# Shaping a minibinder to the surface of RimM

This site on RimM, a bacterial ribosome maturation factor, mixes methionines, leucines and aromatic rings with acidic and basic side chains. A binder has to cover the greasy surface without stranding the charges that lie beside it.

Target sequence: MVSKRFKPAAKVVKAVGLKGDVKVYPLDAQFENYAETDLLLVGEDASAAEFLRLSPVAKSGKFIRYSVHGNLTREDAEGLVGKLIFAPAEDDEVLPEEMIGFLVVTAEGEPVGVLTDIMQMPGQDVYAIDSGNKEILIPAVPEIVRQINIDSETITITPMEGLLEL

Starting minibinder, 84 residues: DPPTQFVVAQDGDAVWIAARRDGRSLVDHAEVDDDMTEDEAVAATEAVVLRLIRELGGRDPDLDAHVDDLKRALPGTSVLEIAR

This is the structural model for those sequences.
Amino acid sequence: MVSKRFKPAAKVVKAVGLKGDVKVYPLDAQFENYAETDLLLVGEDASAAEFLRLSPVAKSGKFIRYSVHGNLTREDAEGLVGKLIFAPAEDDEVLPEEMIGFLVVTAEGEPVGVLTDIMQMPGQDVYAIDSGNKEILIPAVPEIVRQINIDSETITITPMEGLLEL
Amino acid sequence: DPPTQFVVAQDGDAVWIAARRDGRSLVDHAEVDDDMTEDEAVAATEAVVLRLIRELGGRDPDLDAHVDDLKRALPGTSVLEIAR
Repeated sequence: MVSKRFKPAAKVVKAVGLKGDVKVYPLDAQFENYAETDLLLVGEDASAAEFLRLSPVAKSGKFIRYSVHGNLTREDAEGLVGKLIFAPAEDDEVLPEEMIGFLVVTAEGEPVGVLTDIMQMPGQDVYAIDSGNKEILIPAVPEIVRQINIDSETITITPMEGLLEL
Repeated sequence: DPPTQFVVAQDGDAVWIAARRDGRSLVDHAEVDDDMTEDEAVAATEAVVLRLIRELGGRDPDLDAHVDDLKRALPGTSVLEIAR
């Protein structure tokens, strides 16, 4: 039996209708494909998450309405609002929880701080970095996050104007 | 008293907001549509920002002082620090 790793792939944003449908916003561009596979989990984090089975109902922009198998009422759906939907990760994907504690440095090797948390947001994650004096938030976009080295547990950034001065 | 920090990013018909204060974080969004003026989109975003500050235990900010920062944030991704 192969142990599966799960990644955040979407967020439940709203209960819709009277039969337990939810409105979902993808975090991962492949979410609709993952939703076809019945390999989804829903919860606050992957370790405590429960199996989730979805059928598409409607789409408006990036918002997708799904019926939720096993839900009967709006109250069932309301219990899911605010939770993350997780999908299986590829073996070569680095998961957010695997990066907590990494050292954050500039391209010149100057220490910035330690990665303490990652917030999942569409388009890019957000890194919370403890510099010892204050906490710094960095959008995890290629213009700022230049390299993630798993072997050395180090994240290299090129800070945007003013970010480190906060 | 630690400030509340934000990353604000527009993605299609939603402005996504990650908020962080004192080791706690929340992520939420404001729905914006093509018919909204810039002022309406800023107002919708401000309503979410204020709610997140309150949920994270921060003090109510003077959001009027940050209107220009929010307007600049809506076309892209921005890091903001609002209220203590």

All structures and binding changes here are computed predictions, not observations. Each design is made from the baseline, the best design so far, and compared with it.

## Across the binder's strands

What would you expect if Q5F/V7I/V27W/V79L were applied to the starting binder?

Result: Expect much weaker binding. Binder Trp27 reaches target Leu27 and Leu84, but Phe5 loses the hydrogen bond to target Glu135's backbone, and Ile7 and Leu79 lose their nonpolar contacts. The added bulk may keep the strands from seating.

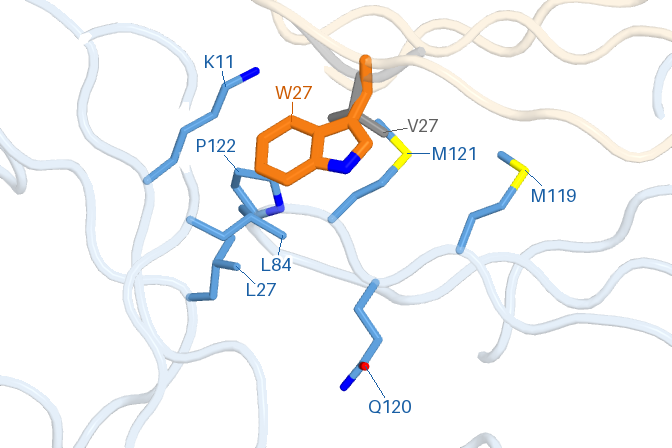
V27W near target Lys11, Leu27, Leu84 and Met121, with the old side chain gray, the new orange and target residues blue. In every panel, a dashed line is a polar contact in that particular model; the text follows the consensus of the predictions, so the two can differ.

Should I expect H29Y/L80P/E81F to boost binding?

Result: Yes, a boost is predicted, and this becomes the baseline. Binder Tyr29 keeps the histidine's partners, target Val13 and Phe63. In strand 4, Pro80 meets target Met160, Leu163 and Leu166, where leucine had no lasting contact, and Phe81 grazes Leu166. Better nonpolar coverage may explain the gain, though no mutation is isolated.

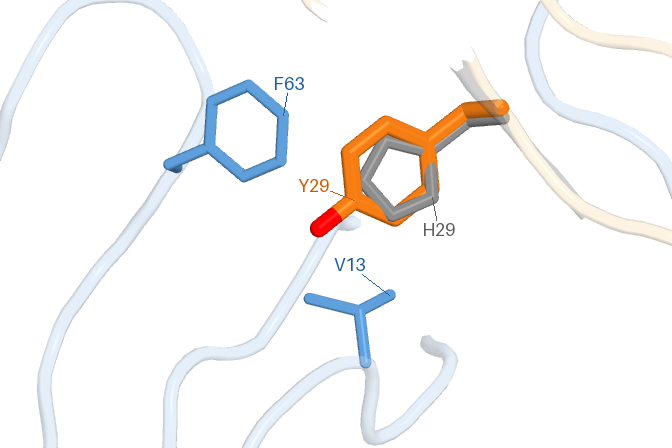
H29Y beside target Val13 and Phe63.

Suppose A9L/A18M/R20Y/S25D were introduced. What would happen to binding?

Result: It is predicted to weaken greatly. Binder Tyr20 hydrogen-bonds to target Glu135 but gives up arginine's salt bridges with Asp117 and Glu135, while binder Asp25 brings a like charge near Asp117. The poorer charge match probably outweighs the wider packing of binder Met18.

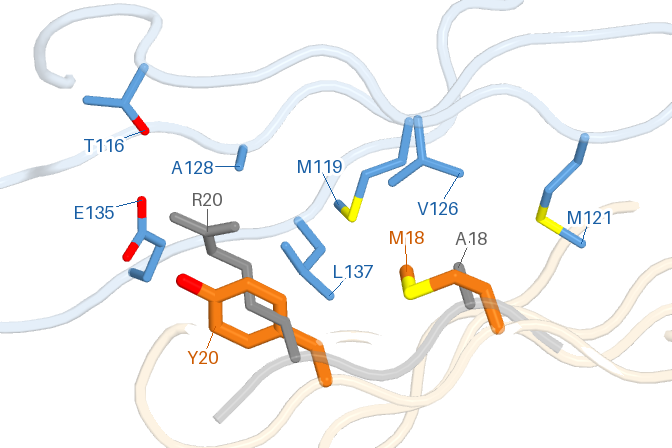
R20Y/A18M near target Met119, Val126, Glu135 and Leu137.

What would you expect from Q5W/A9V/Y29W?

Result: Expect much weaker binding. Binder Trp5 keeps the backbone hydrogen bond and spreads onto target Ile136 and Leu166, while Trp29 retains its partners. Binder Trp16 slips off target Met121, but the contacts do not clearly explain so large a drop.

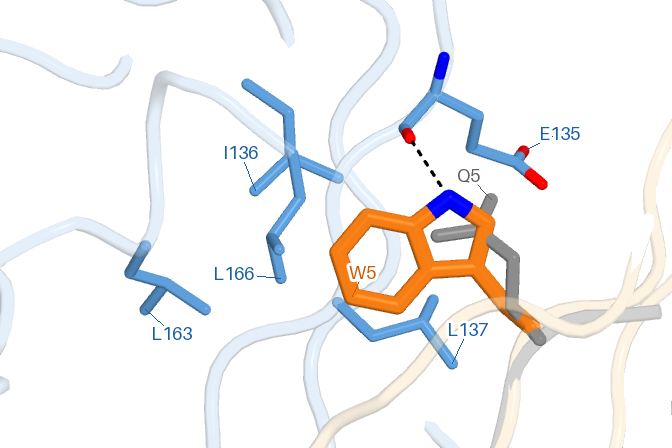
Q5W near target Glu135, Ile136, Leu137 and Leu166.

## Around strands 1 and 4

Should I expect S78T/P80Y/F81V/I82Y to boost binding?

Result: No, expect about the same, so the baseline stays. Binder positions 78, 80 and 82 disengage, while Val81 settles against target Leu166 and binder Thr77 regains target Pro139. This stretch seems able to trade one set of contacts for another.

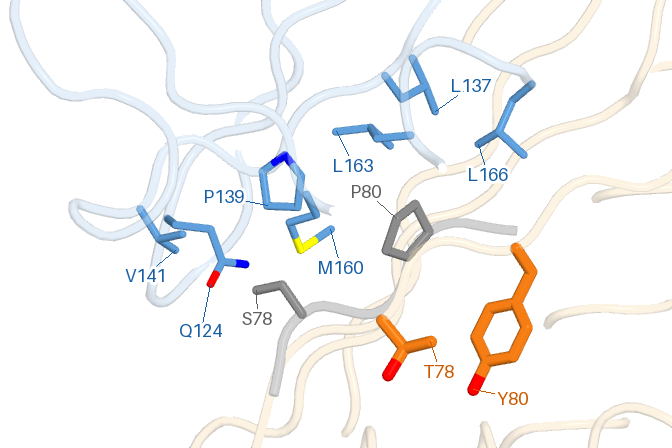
P80Y/S78T near target Gln124, Pro139, Met160 and Leu163.

Suppose D11F/D13W/I82E were introduced. How would binding respond?

Result: A steep decline is predicted. Binder Asp11 hydrogen-bonds to target Tyr25 and pairs with Lys62. Phenylalanine loses these links and lies instead by target Glu143, Ile144 and Met160, suggesting a shifted pose. Binder Trp13 now covers target Tyr25 and Phe63, and Glu82 leaves target Leu166.

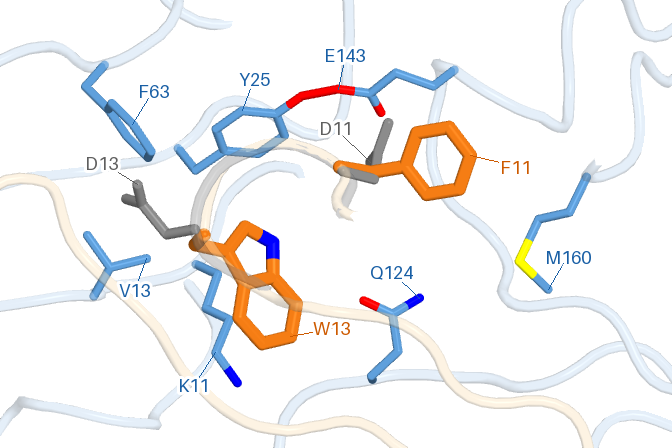
D11F/D13W near target Tyr25, Phe63, Glu143 and Met160, with the old binder laid onto the new pose.

What would you expect if Q5N/A9S/P75R/I82V were applied?

Result: Expect stronger binding, making this the new baseline. Binder Ser9 hydrogen-bonds to target Gln124, which alanine only brushes. Asn5 stays on target Leu137 without the backbone hydrogen bond, Val82 stays on target Leu166, and Arg75 has no stable partner. The serine hydroxyl plausibly helps, but the credit belongs to the set.

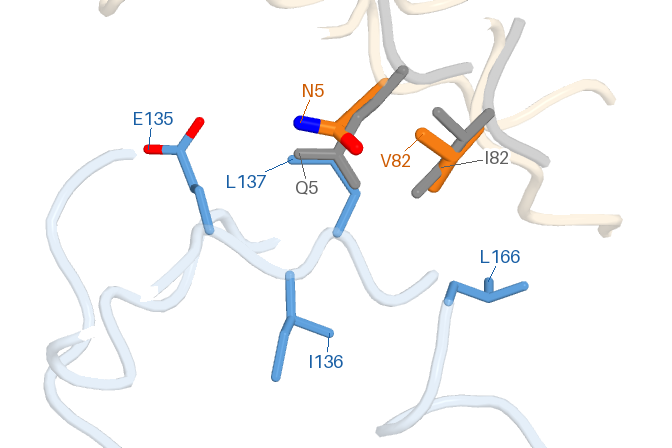
Q5N/I82V near target Glu135, Leu137 and Leu166.

Should I expect N5Q/Y29H/P80L/V82I to strengthen binding?

Result: No, expect a decline. These reversions restore binder Gln5's hydrogen bond, but Leu80 loses target Met160 and Leu163, and Ile82 only skims Leu166. The recovered bond apparently cannot offset looser strand 4 packing, the smaller ring at binder position 29, or both.

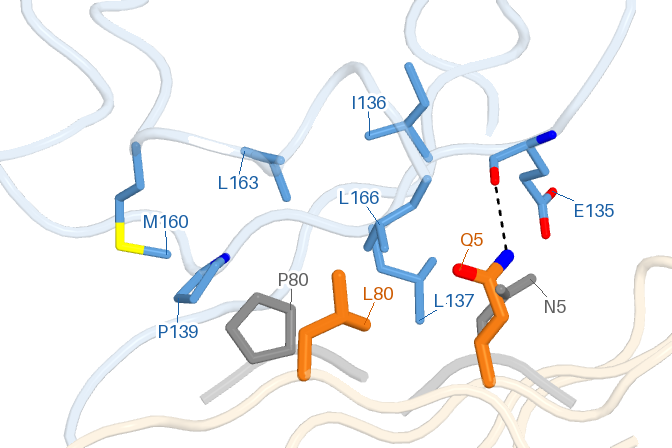
P80L/N5Q near target Glu135, Met160, Leu163 and Leu166.

Suppose the binder carried N5E/F6V/V82F/R84V. What would happen?

Result: Predicted binding falls sharply. Binder Glu5 sits close to the equally negative target Glu135, and Phe82 loses valine's contact with target Leu166. Repulsion and lost packing could both contribute.

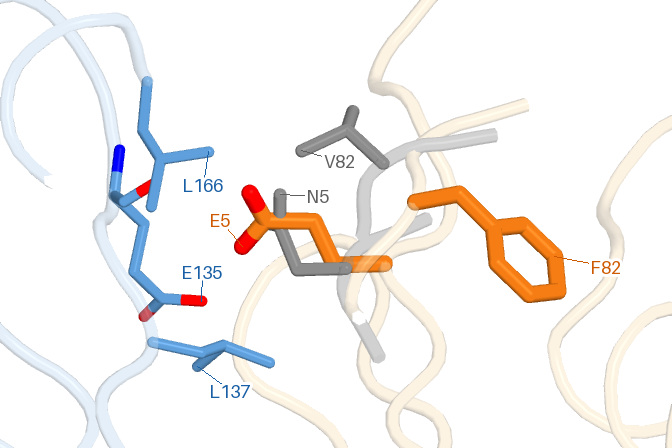
N5E/V82F near target Glu135, Leu137 and Leu166.

## The middle strands and their neighbors

What would you expect from F6R/S9T/Y29F/F81L?

Result: Expect weaker binding. Binder Phe29 still rests on target Val13 and Phe63, but binder positions 9 and 78 no longer hydrogen-bond to target Gln124. That loss is a plausible cause, although the missing tyrosine hydroxyl could also matter.

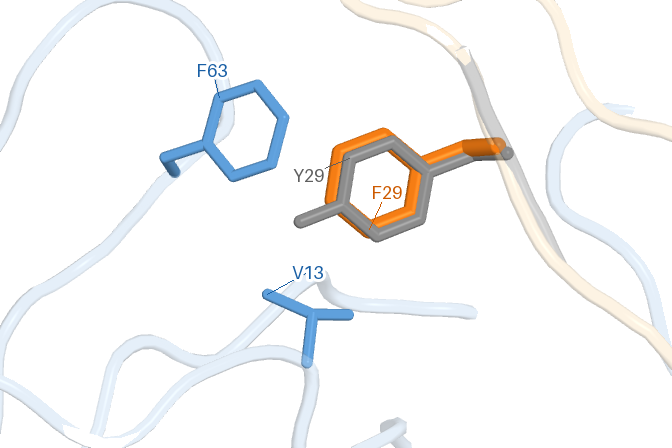
Y29F beside target Val13 and Phe63.

Should I expect D11R/R20K/V27A to boost binding?

Result: No, expect a large decline. Binder Arg11 turns a salt bridge with target Lys62 into a meeting of positive charges. Binder Lys20 pairs with target Glu135 but not Asp117, perhaps because it lacks arginine's broad charged head. Binder position 27 remains peripheral.

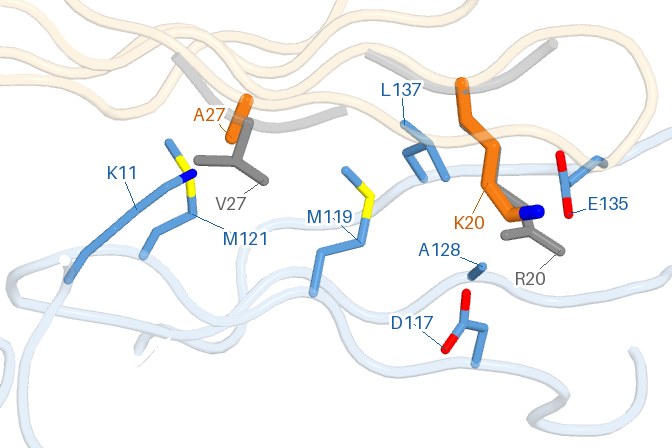
R20K/V27A near target Lys11, Asp117, Met119 and Glu135.

Suppose N5D/F6D/W16I/V27R were introduced. What would happen to binding?

Result: It is predicted to be far weaker. The complex cannot be modelled reliably, so any explanation is tentative. In the baseline, binder Trp16 spans target Lys11, Val13, Tyr25, Met121 and Pro122, an area isoleucine could hardly cover. The new charges may also interfere.

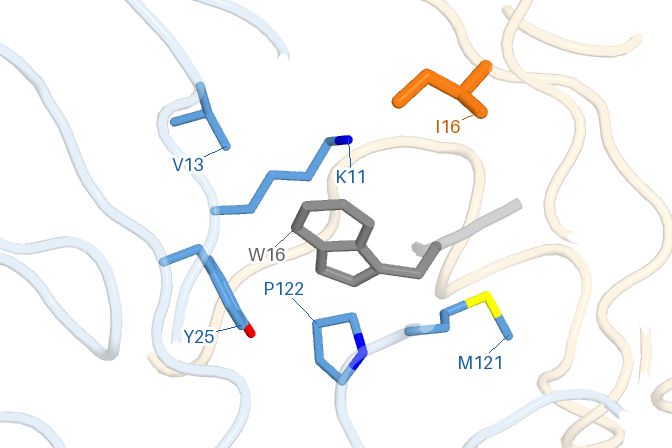
W16I laid onto the earlier design's pose, near target Val13, Tyr25 and Met121.

What would you expect if N5Q/Y29H/V82P were applied?

Result: Expect much weaker binding. Binder His29 keeps the same neighbors, but Pro82 scarcely reaches target Leu166, Pro80 loses target Leu163, and Ser9 loses its hydrogen bond. Another proline may distort strand 4.

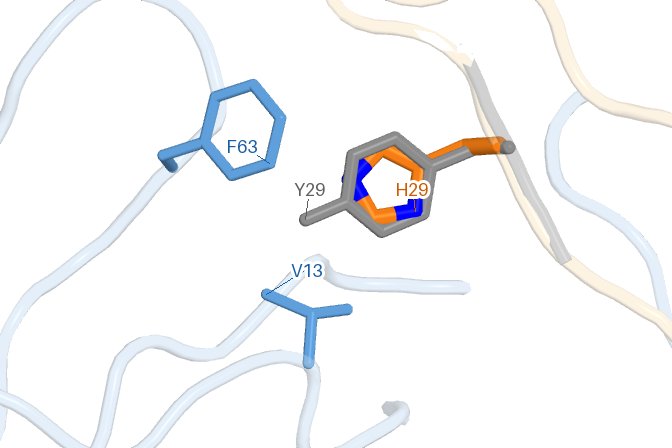
Y29H beside target Val13 and Phe63.

Should I expect N5Q/V27I/A30V/S78T to improve binding?

Result: No, expect little change, and the baseline stands. Binder Ile27 lies against target Lys11, Met119 and Met121, while binder Trp16 and Ala18 give up Lys11 and Met119 respectively. Binder Thr78 preserves serine's contacts, and Gln5 regains its hydrogen bond. Gains and losses may cancel.

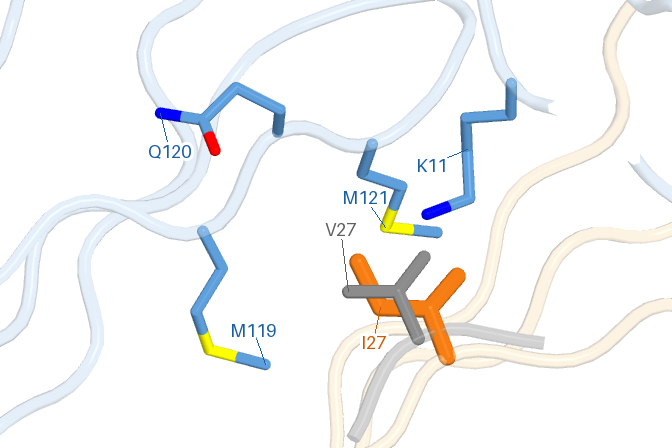
V27I near target Lys11, Met119, Gln120 and Met121.

Suppose the binder carried N5A/A14K/A18L/P80M. How would binding respond?

Result: It is predicted to weaken greatly. Binder Leu18 adds target Met121 and Met80 adds target Pro139. However, binder Lys14 and Asp11 no longer nestle against target Tyr25, and the hydrogen bonds from binder Ser9 and Asp11's backbone disappear. Larger residues on strand 2 may pry this region open.

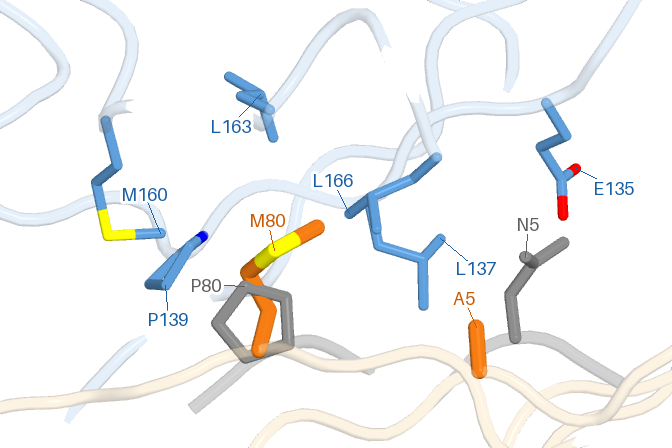
P80M/N5A near target Leu137, Pro139, Met160 and Leu163.

## The whole interface

The best design combines H29Y/L80P/E81F with Q5N/A9S/P75R/I82V. It is predicted to bind far better than the start, with a confidently modelled interface.

Final sequence: DPPTNFVVSQDGDAVWIAARRDGRSLVDYAEVDDDMTEDEAVAATEAVVLRLIRELGGRDPDLDAHVDDLKRALRGTSVPFVAR

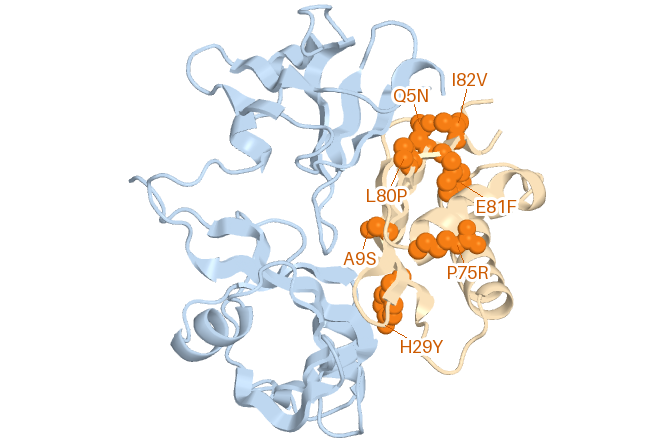
The final complex, target pale blue and binder pale orange, with side chains that differ from the start as orange spheres.

Because mutations come in groups, preferences at single positions are inferences. The predictions favor matched charges around a nonpolar center: binder Asp11 at target Lys62 and Tyr25, and binder Arg20 between target Asp117 and Glu135. Binder Glu31, never varied, pairs with target Lys23.

Between these, they favor a broad ring at binder Trp16, tyrosine at 29 against target Val13 and Phe63, and compact side chains at binder Val7, Ala14 and Ala18. Small hydroxyl residues at binder 9 and 78 suit target Gln124. Binder Pro80 and Val82 suit the nonpolar patch around target Leu166, though that stretch tolerates some rearrangement.

The predictions disfavor acids at binder 5 or 25, a positive charge at 11, proline at 82, and bulk that gains packing at the expense of established polar contacts.